Interviewer: The target is Aspergillus eIF4E, the translation initiation factor that recognises the mRNA cap. The site spans strands and neighbouring loops, and the binder is a 118-residue nanobody.

The target sequence is: MSVPKLHVNDQSPIRDDNSPTQKATESPSSSTRKSLHQNILGKLRPLPLQYHWTVWYDKHSESTEYDNRLYVLHEDVADIATFYRVYNNYPWDKIRLRDSVHIFRKGVRPVWEDPENLKGGCWKFRVPKNKAQEFFHEIAILCMANEFQAALEKEHDHVLGVSTSVRFNSHMISVWNKMGANERSIKILERTIIDRLSPELRPTSSGSNSYFYKRHDENDGYQEAVAASVSH

The starting nanobody is: QVQLQESGGGLVQAGGSLRLSCAASGTTVSKNDNGWYRQAPGKEREFVATISPEGTTDYADSVKGRFTISRDNAKNTVYLQMNSLKPEDTAVYYCAVDDIYGREKIYWGQGTQVTVSS

Predicted starting complex, target first:
Amino acid sequence: MSVPKLHVNDQSPIRDDNSPTQKATESPSSSTRKSLHQNILGKLRPLPLQYHWTVWYDKHSESTEYDNRLYVLHEDVADIATFYRVYNNYPWDKIRLRDSVHIFRKGVRPVWEDPENLKGGCWKFRVPKNKAQEFFHEIAILCMANEFQAALEKEHDHVLGVSTSVRFNSHMISVWNKMGANERSIKILERTIIDRLSPELRPTSSGSNSYFYKRHDENDGYQEAVAASVSH
Amino acid sequence: QVQLQESGGGLVQAGGSLRLSCAASGTTVSKNDNGWYRQAPGKEREFVATISPEGTTDYADSVKGRFTISRDNAKNTVYLQMNSLKPEDTAVYYCAVDDIYGREKIYWGQGTQVTVSS
Repeated sequence: MSVPKLHVNDQSPIRDDNSPTQKATESPSSSTRKSLHQNILGKLRPLPLQYHWTVWYDKHSESTEYDNRLYVLHEDVADIATFYRVYNNYPWDKIRLRDSVHIFRKGVRPVWEDPENLKGGCWKFRVPKNKAQEFFHEIAILCMANEFQAALEKEHDHVLGVSTSVRFNSHMISVWNKMGANERSIKILERTIIDRLSPELRPTSSGSNSYFYKRHDENDGYQEAVAASVSH
Repeated sequence: QVQLQESGGGLVQAGGSLRLSCAASGTTVSKNDNGWYRQAPGKEREFVATISPEGTTDYADSVKGRFTISRDNAKNTVYLQMNSLKPEDTAVYYCAVDDIYGREKIYWGQGTQVTVSS
């Protein structure tokens, strides 16, 4: 019924306690196999993020008449310390069935009918329940660190945000791009996501339908959502 | 179009057993997550059991050890075996399918009433 609430003390000292390392990692046998994620966090820590991000809760509705199913959990994430204050204090295990949390570029709403999303789509990953939080954590860091955006630079495409949605025994984790008809961009994004994930989180291709790409206009209700946004 | 038809509900004495069936059409149960939910009057629909394509099961704490979800891929049917029934198990039971690859929608059956008398 109620949206799980974020309880963050805005005056808290900046800490990245859920960061895998604070330069204290001393595993010499794995120095050539250091997590790409750990390297990205090290680069992010001293700098503001390139973009500002908004964190949303999306309450599932069976009716397109509900304009207020989106709730802002945190309006402005502009550095990694602020991200971890949100991330460490949100009750991720309380997200209700079919509800979602989105991390999106500030100024872009996490809905198909937003002007930036009209021709977009998502890479969608079905992630087992026991791996979902770790998977979303890595996806969020890669997104905010511009690792996805940098990979798409030559295609002039944009990664607008990432989402996690609760399903029965899994989460659906999505990476949203602006150009849903640009097949080259979509393939580059796929490769980047898979290559940048920790090996134990990568989906297997054998006997599994664990991820796929879907354009927003392929979803039931897309035309109604776009039409409603025009007519106010 | 996806259709789910539940059967096997009814009235049973406390301590008794029932087996619910959910015949699916328009989707393949072996390729999707399947589940059972229930709703008592005046309450929200609550999770009972789920089975993944890989056969991994999960249960609500209130039914663990008493209920078993299974499926028959040849009949495209999902089952819920309910043993040691209690009056608090009284509810409408709904079959559900998460059709991830088609319309990305959770489909629900019409429900079947289970009533456990004390």

How do they meet?

Designer: Structures and binding changes alike are computed here, not measured. Numbering runs sequentially along each chain, without an antibody scheme. The site is rich in positive charge, including target R98, K124, R126, K129, R167 and K214, mixed with nonpolar L97, F168, M172 and F212. The nanobody meets it with all three binding loops, especially CDR3, and some framework. Each trial alters the template, the best design so far.

Interviewer: Is the D58N variant, in CDR2, a weaker or stronger partner?

Designer: Apparently neither, by prediction, so the template stays. Binder D58 forms a salt bridge with target K129, whereas asparagine only grazes target N169. That bridge seems dispensable.

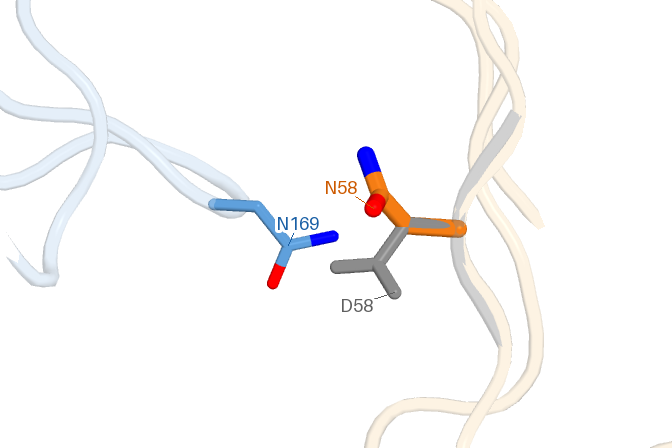
D58N near target N169, with the old binder laid onto the new pose, the old side chain gray, the new one orange and the target blue. The close-ups each come from a single predicted structure, whose polar contacts are dashed; some don't hold up in repeat predictions, and the text doesn't count them.

Interviewer: Would I100M, in CDR3, likely compromise the binder's hold?

Designer: Unlikely; the predicted hold stays about the same, and isoleucine remains. It rests against target M172 and F212. Methionine keeps M172 but trades F212 for target R126 and R167, while binder D33 gains a hydrogen bond to target S170. The gains and losses may cancel.

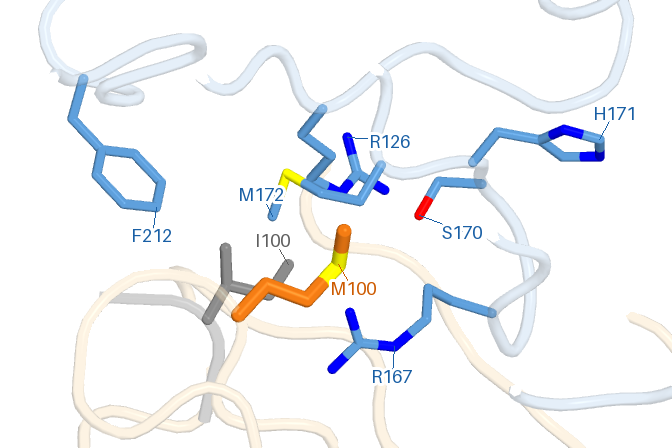
I100M among target R126, R167, M172 and F212.

Interviewer: What verdict would you give D33S in CDR1 with D98N in CDR3?

Designer: Very unfavourable; predicted binding falls sharply, and both are dropped. Binder D33 and D98 pair with target R126 and R167 respectively, and both touch target F168. The variant cannot be placed reliably. Losing negative charge beside arginines is a plausible cause, but neither substitution can be singled out.

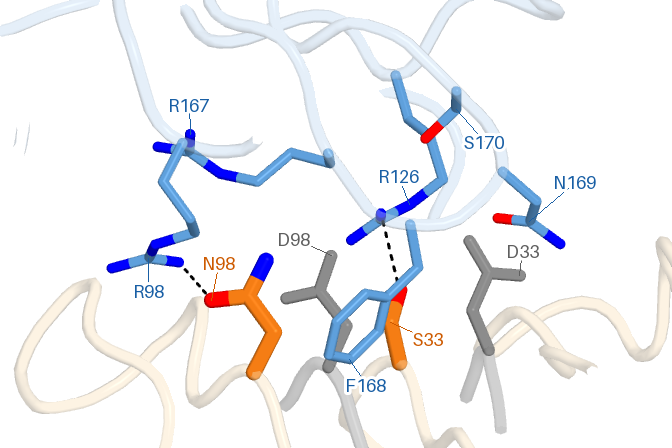
D33S and D98N with target R126, R167 and F168.

Interviewer: Does D33K with E104Q, in CDR3, make a weaker or stronger partner?

Designer: Far weaker, the predictions say, so the template stands. Binder E104 forms salt bridges with target K124 and K214, and its backbone hydrogen-bonds to target R98. This pair neutralises it and reverses the charge facing target R126. No dependable pose emerges, perhaps because the charges no longer match.

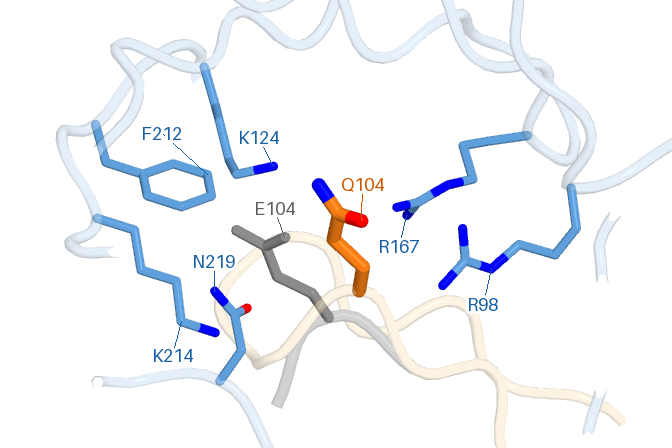
E104Q laid onto the earlier pose, near target R98, K124 and K214.

Interviewer: Would I106W, in CDR3, loosen the hold?

Designer: Yes, it is predicted to, so isoleucine stays. Both side chains lie against target L97, R98 and F168. Tryptophan also reaches target R167, but binder E104 loses its backbone hydrogen bond to target R98. The bulky ring may displace the loop.

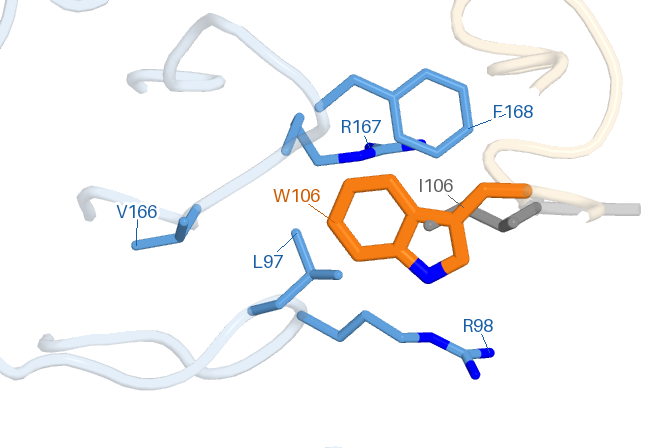
I106W beside target L97, R98, R167 and F168.

Interviewer: What is your verdict on D98L with G102A, both in CDR3?

Designer: Unfavourable; computed binding goes down, and neither is kept. Leucine cannot replace the salt bridge to target R167, and alanine may restrict a backbone that hydrogen-bonds to target K214. Either could matter, and the new pose is too uncertain to interpret.

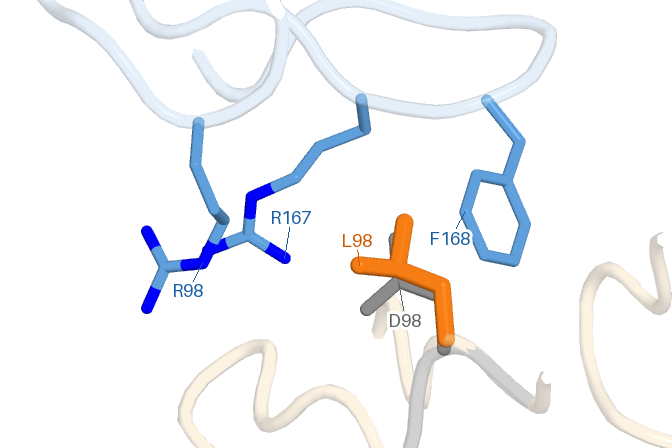
D98L laid onto the earlier pose, near target R98, R167 and F168.

Interviewer: Is D98M alone a weaker or stronger partner?

Designer: Much weaker, by prediction, and it is discarded. There is no trustworthy pose. Methionine could in principle lie against target F168 as aspartate does, but it offers target R167 no countercharge, which probably contributes to the loss.

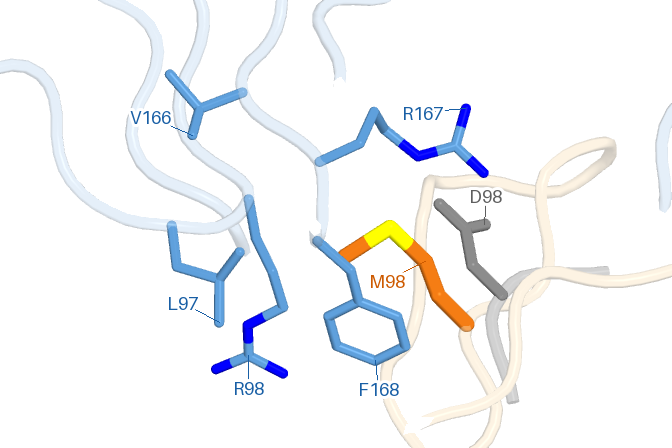
D98M with target L97, R98, R167 and F168.

Interviewer: Would N34Y in CDR1 with Y101H in CDR3 compromise the hold?

Designer: Unlikely; the modelled hold is about level, leaving the template unchanged. Binder residue 34 only brushes target F168 either way. Histidine at 101 keeps tyrosine's contact with target F212, while its hydrogen bond moves from the backbone of target N209 to that of S208. One polar ring seems to stand in for another.

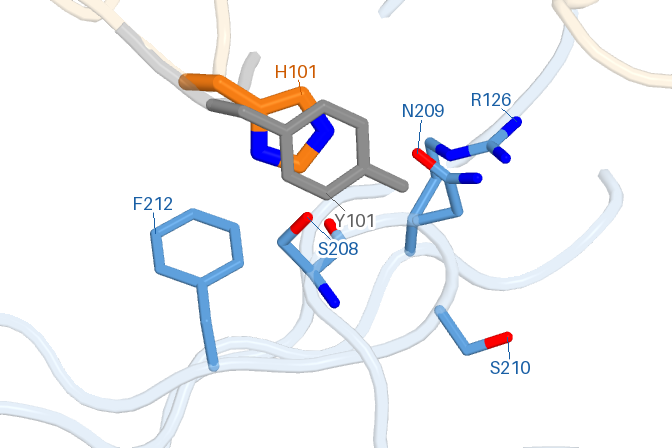
Y101H beside target S208, N209 and F212.

Interviewer: How would you judge E104R?

Designer: Very unfavourable; expected binding drops steeply, so it is set aside. Glutamate's partners, target K124 and K214, are both positive and would presumably repel arginine. The variant has no reliable placement to confirm that.

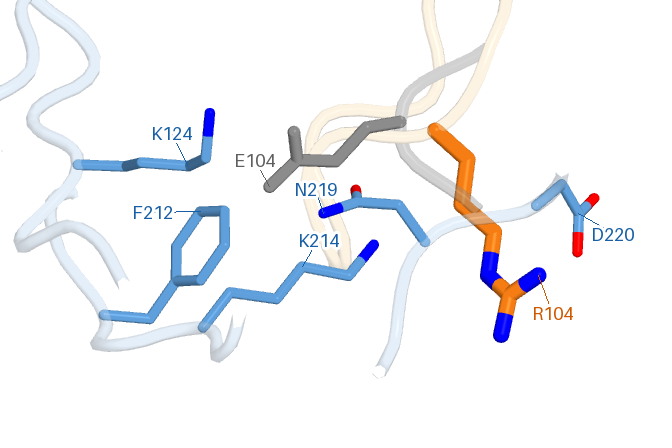
E104R laid onto the earlier pose, near target K124, F212 and K214.

Interviewer: Does D98S make a weaker or stronger partner?

Designer: Weaker, it appears from the prediction, so aspartate stays. Serine still touches target F168 but loses the salt bridge to target R167. Binder E104 picks up that arginine, which may partly compensate, while binder I100 loses contact with target M172.

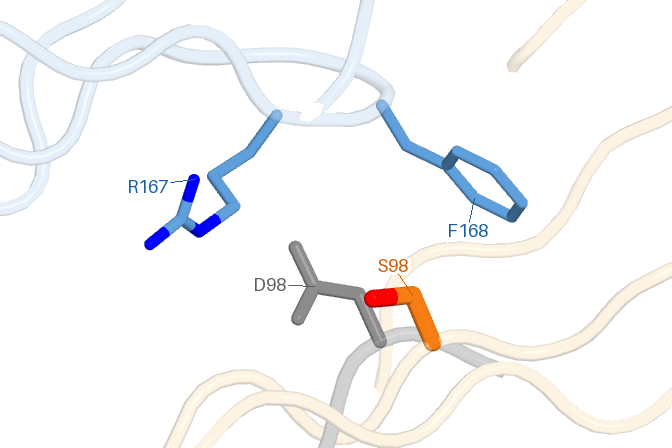
D98S beside target R167 and F168.

Interviewer: Would D58M weaken the hold?

Designer: Unlikely; the computed hold hardly moves, and the template stays. The salt bridge to target K129 gives way to packing against target K129 and N169. As with asparagine, the charge here looks optional.

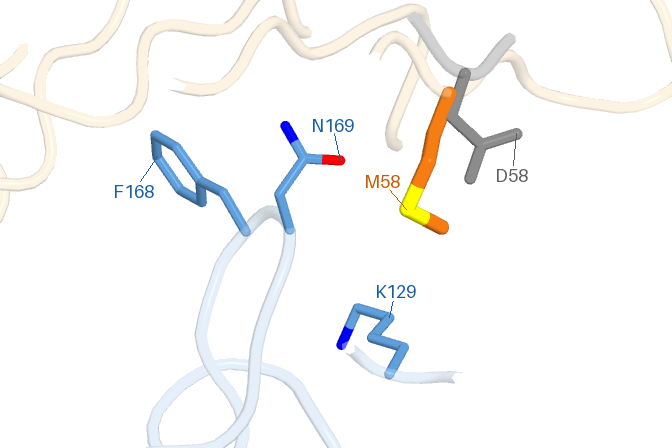
D58M with target K129, F168 and N169.

Interviewer: What verdict goes to T50A, in CDR2, with E104D?

Designer: Favourable; predicted binding goes up, and this becomes the template. Alanine touches target N169 as threonine does. The shorter acid at binder 104 keeps its backbone hydrogen bond to target R98, but pairs with target R167 instead of K124 and K214. Retaining negative charge probably suits this patch, though either substitution could supply the gain.

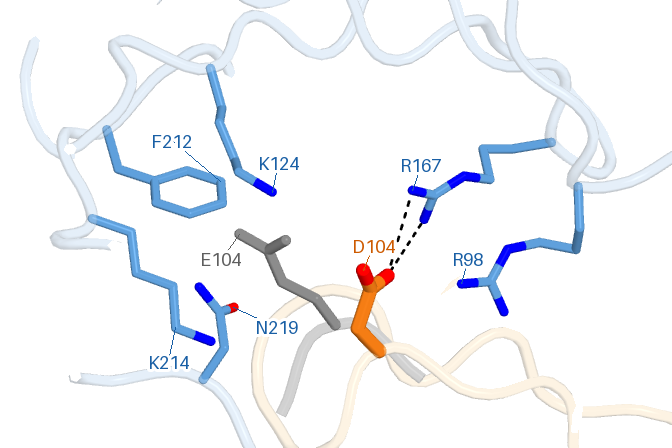
E104D among target R98, K124, R167 and K214.

Interviewer: On that template, is D98K weaker or stronger?

Designer: Far weaker in the predictions, and it is not retained. Aspartate lies against target R167 and F168 and forms a salt bridge with the arginine. Lysine yields no credible pose, plausibly because it brings like charges together.

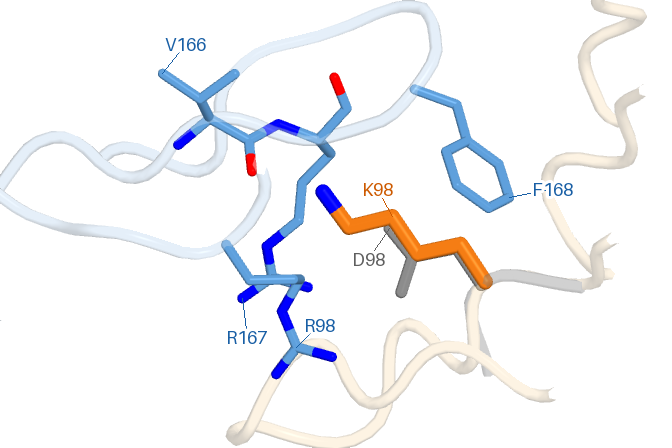
D98K laid onto the earlier pose, near target R98, R167 and F168.

Interviewer: Would A96S, in CDR3, compromise the hold?

Designer: Yes, severely, by prediction, so the template is unchanged. Both residues touch target F168, so the contacts do not explain the loss. One possibility is that serine's hydroxyl becomes buried beside the ring without a hydrogen-bond partner.

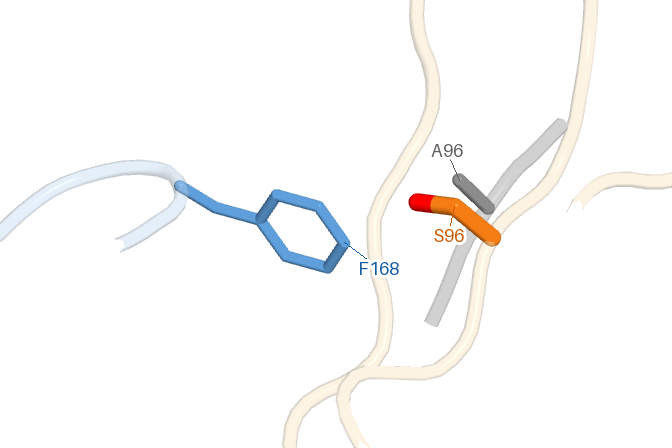
A96S beside target F168.

Interviewer: What is the verdict on I100Y?

Designer: Favourable; modelled binding rises, and tyrosine joins the template. Both side chains contact target R126, M172 and F212. With the partners unchanged, the reason is uncertain, but a broad aromatic ring may cover them better than isoleucine or methionine can.

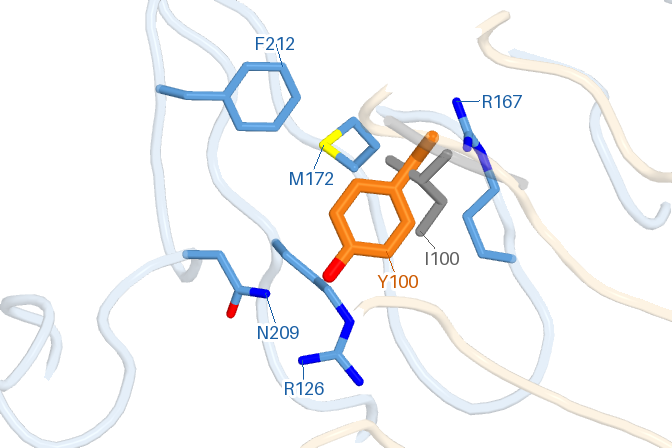
I100Y among target R126, R167, M172, N209 and F212.

Interviewer: Is the N34A variant a weaker or stronger partner?

Designer: Stronger, the predictions suggest, and it is carried forward. Binder residue 34 only skims target F168 before and after, so the effect may be indirect. Binder Y37 gains a hydrogen bond to the backbone of target F168, and binder F47 and D98 settle against target N169 and R167 respectively. Binder D104 loses a salt bridge to target K124 that the current template has. A small side chain may let its neighbours adjust.

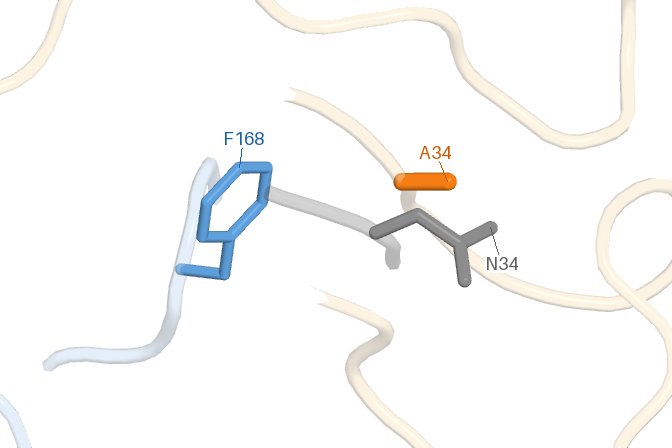
N34A near target F168.

Interviewer: Would A96V with G102N compromise the hold?

Designer: Unlikely; the hold is expected to tighten, and both enter the template. Binder residue 96 still touches target F168, and 102 keeps its backbone hydrogen bond to target K214. Binder K31 gains a backbone hydrogen bond to target N209, and binder D33 touches and hydrogen-bonds to target N169, while the recent contacts of binder Y37 and F47 disappear. Valine may fill nonpolar space better, but its contribution is not isolated.

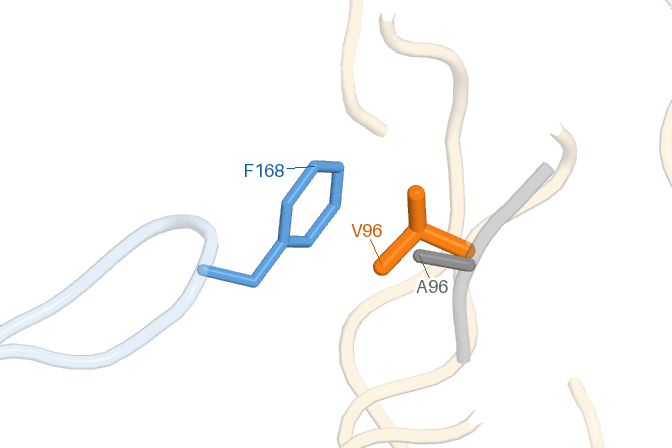
A96V beside target F168.

Interviewer: Which design is best overall?

Designer: The one carrying N34A, T50A, A96V, I100Y, G102N and E104D. It is predicted to bind far better than the start, with a confidently modelled interface.

Its sequence is: QVQLQESGGGLVQAGGSLRLSCAASGTTVSKNDAGWYRQAPGKEREFVAAISPEGTTDYADSVKGRFTISRDNAKNTVYLQMNSLKPEDTAVYYCVVDDYYNRDKIYWGQGTQVTVSS

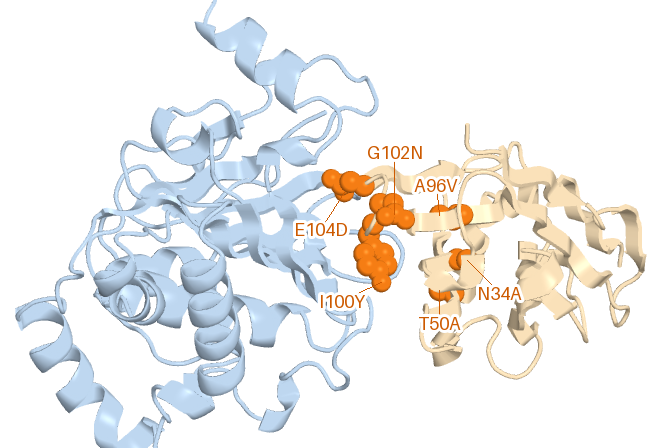
The whole final complex, with the target pale blue, the binder pale orange and side chains that differ from the start as orange spheres.

Interviewer: What does this target want from a binder?

Designer: The predictions favour acids at binder 98 and 104. In the final design both pair with target R167, and 104 also pairs with target R98. Binder D33 bridges to target R126 and seems worth keeping, though it is never changed alone. The acid at binder 58 is optional.

They also favour nonpolar packing around target F168, with alanine or valine at binder 96 and isoleucine at 106, supported by binder Y37, F47 and A50. Tyrosine at binder 100 suits the patch around target M172 and F212, with another ring beside it at 101, and alanine is preferred at binder 34.

They argue against removing the charge at binder 98, placing positive charge at 98 or 104, and using serine at 96 or tryptophan at 106.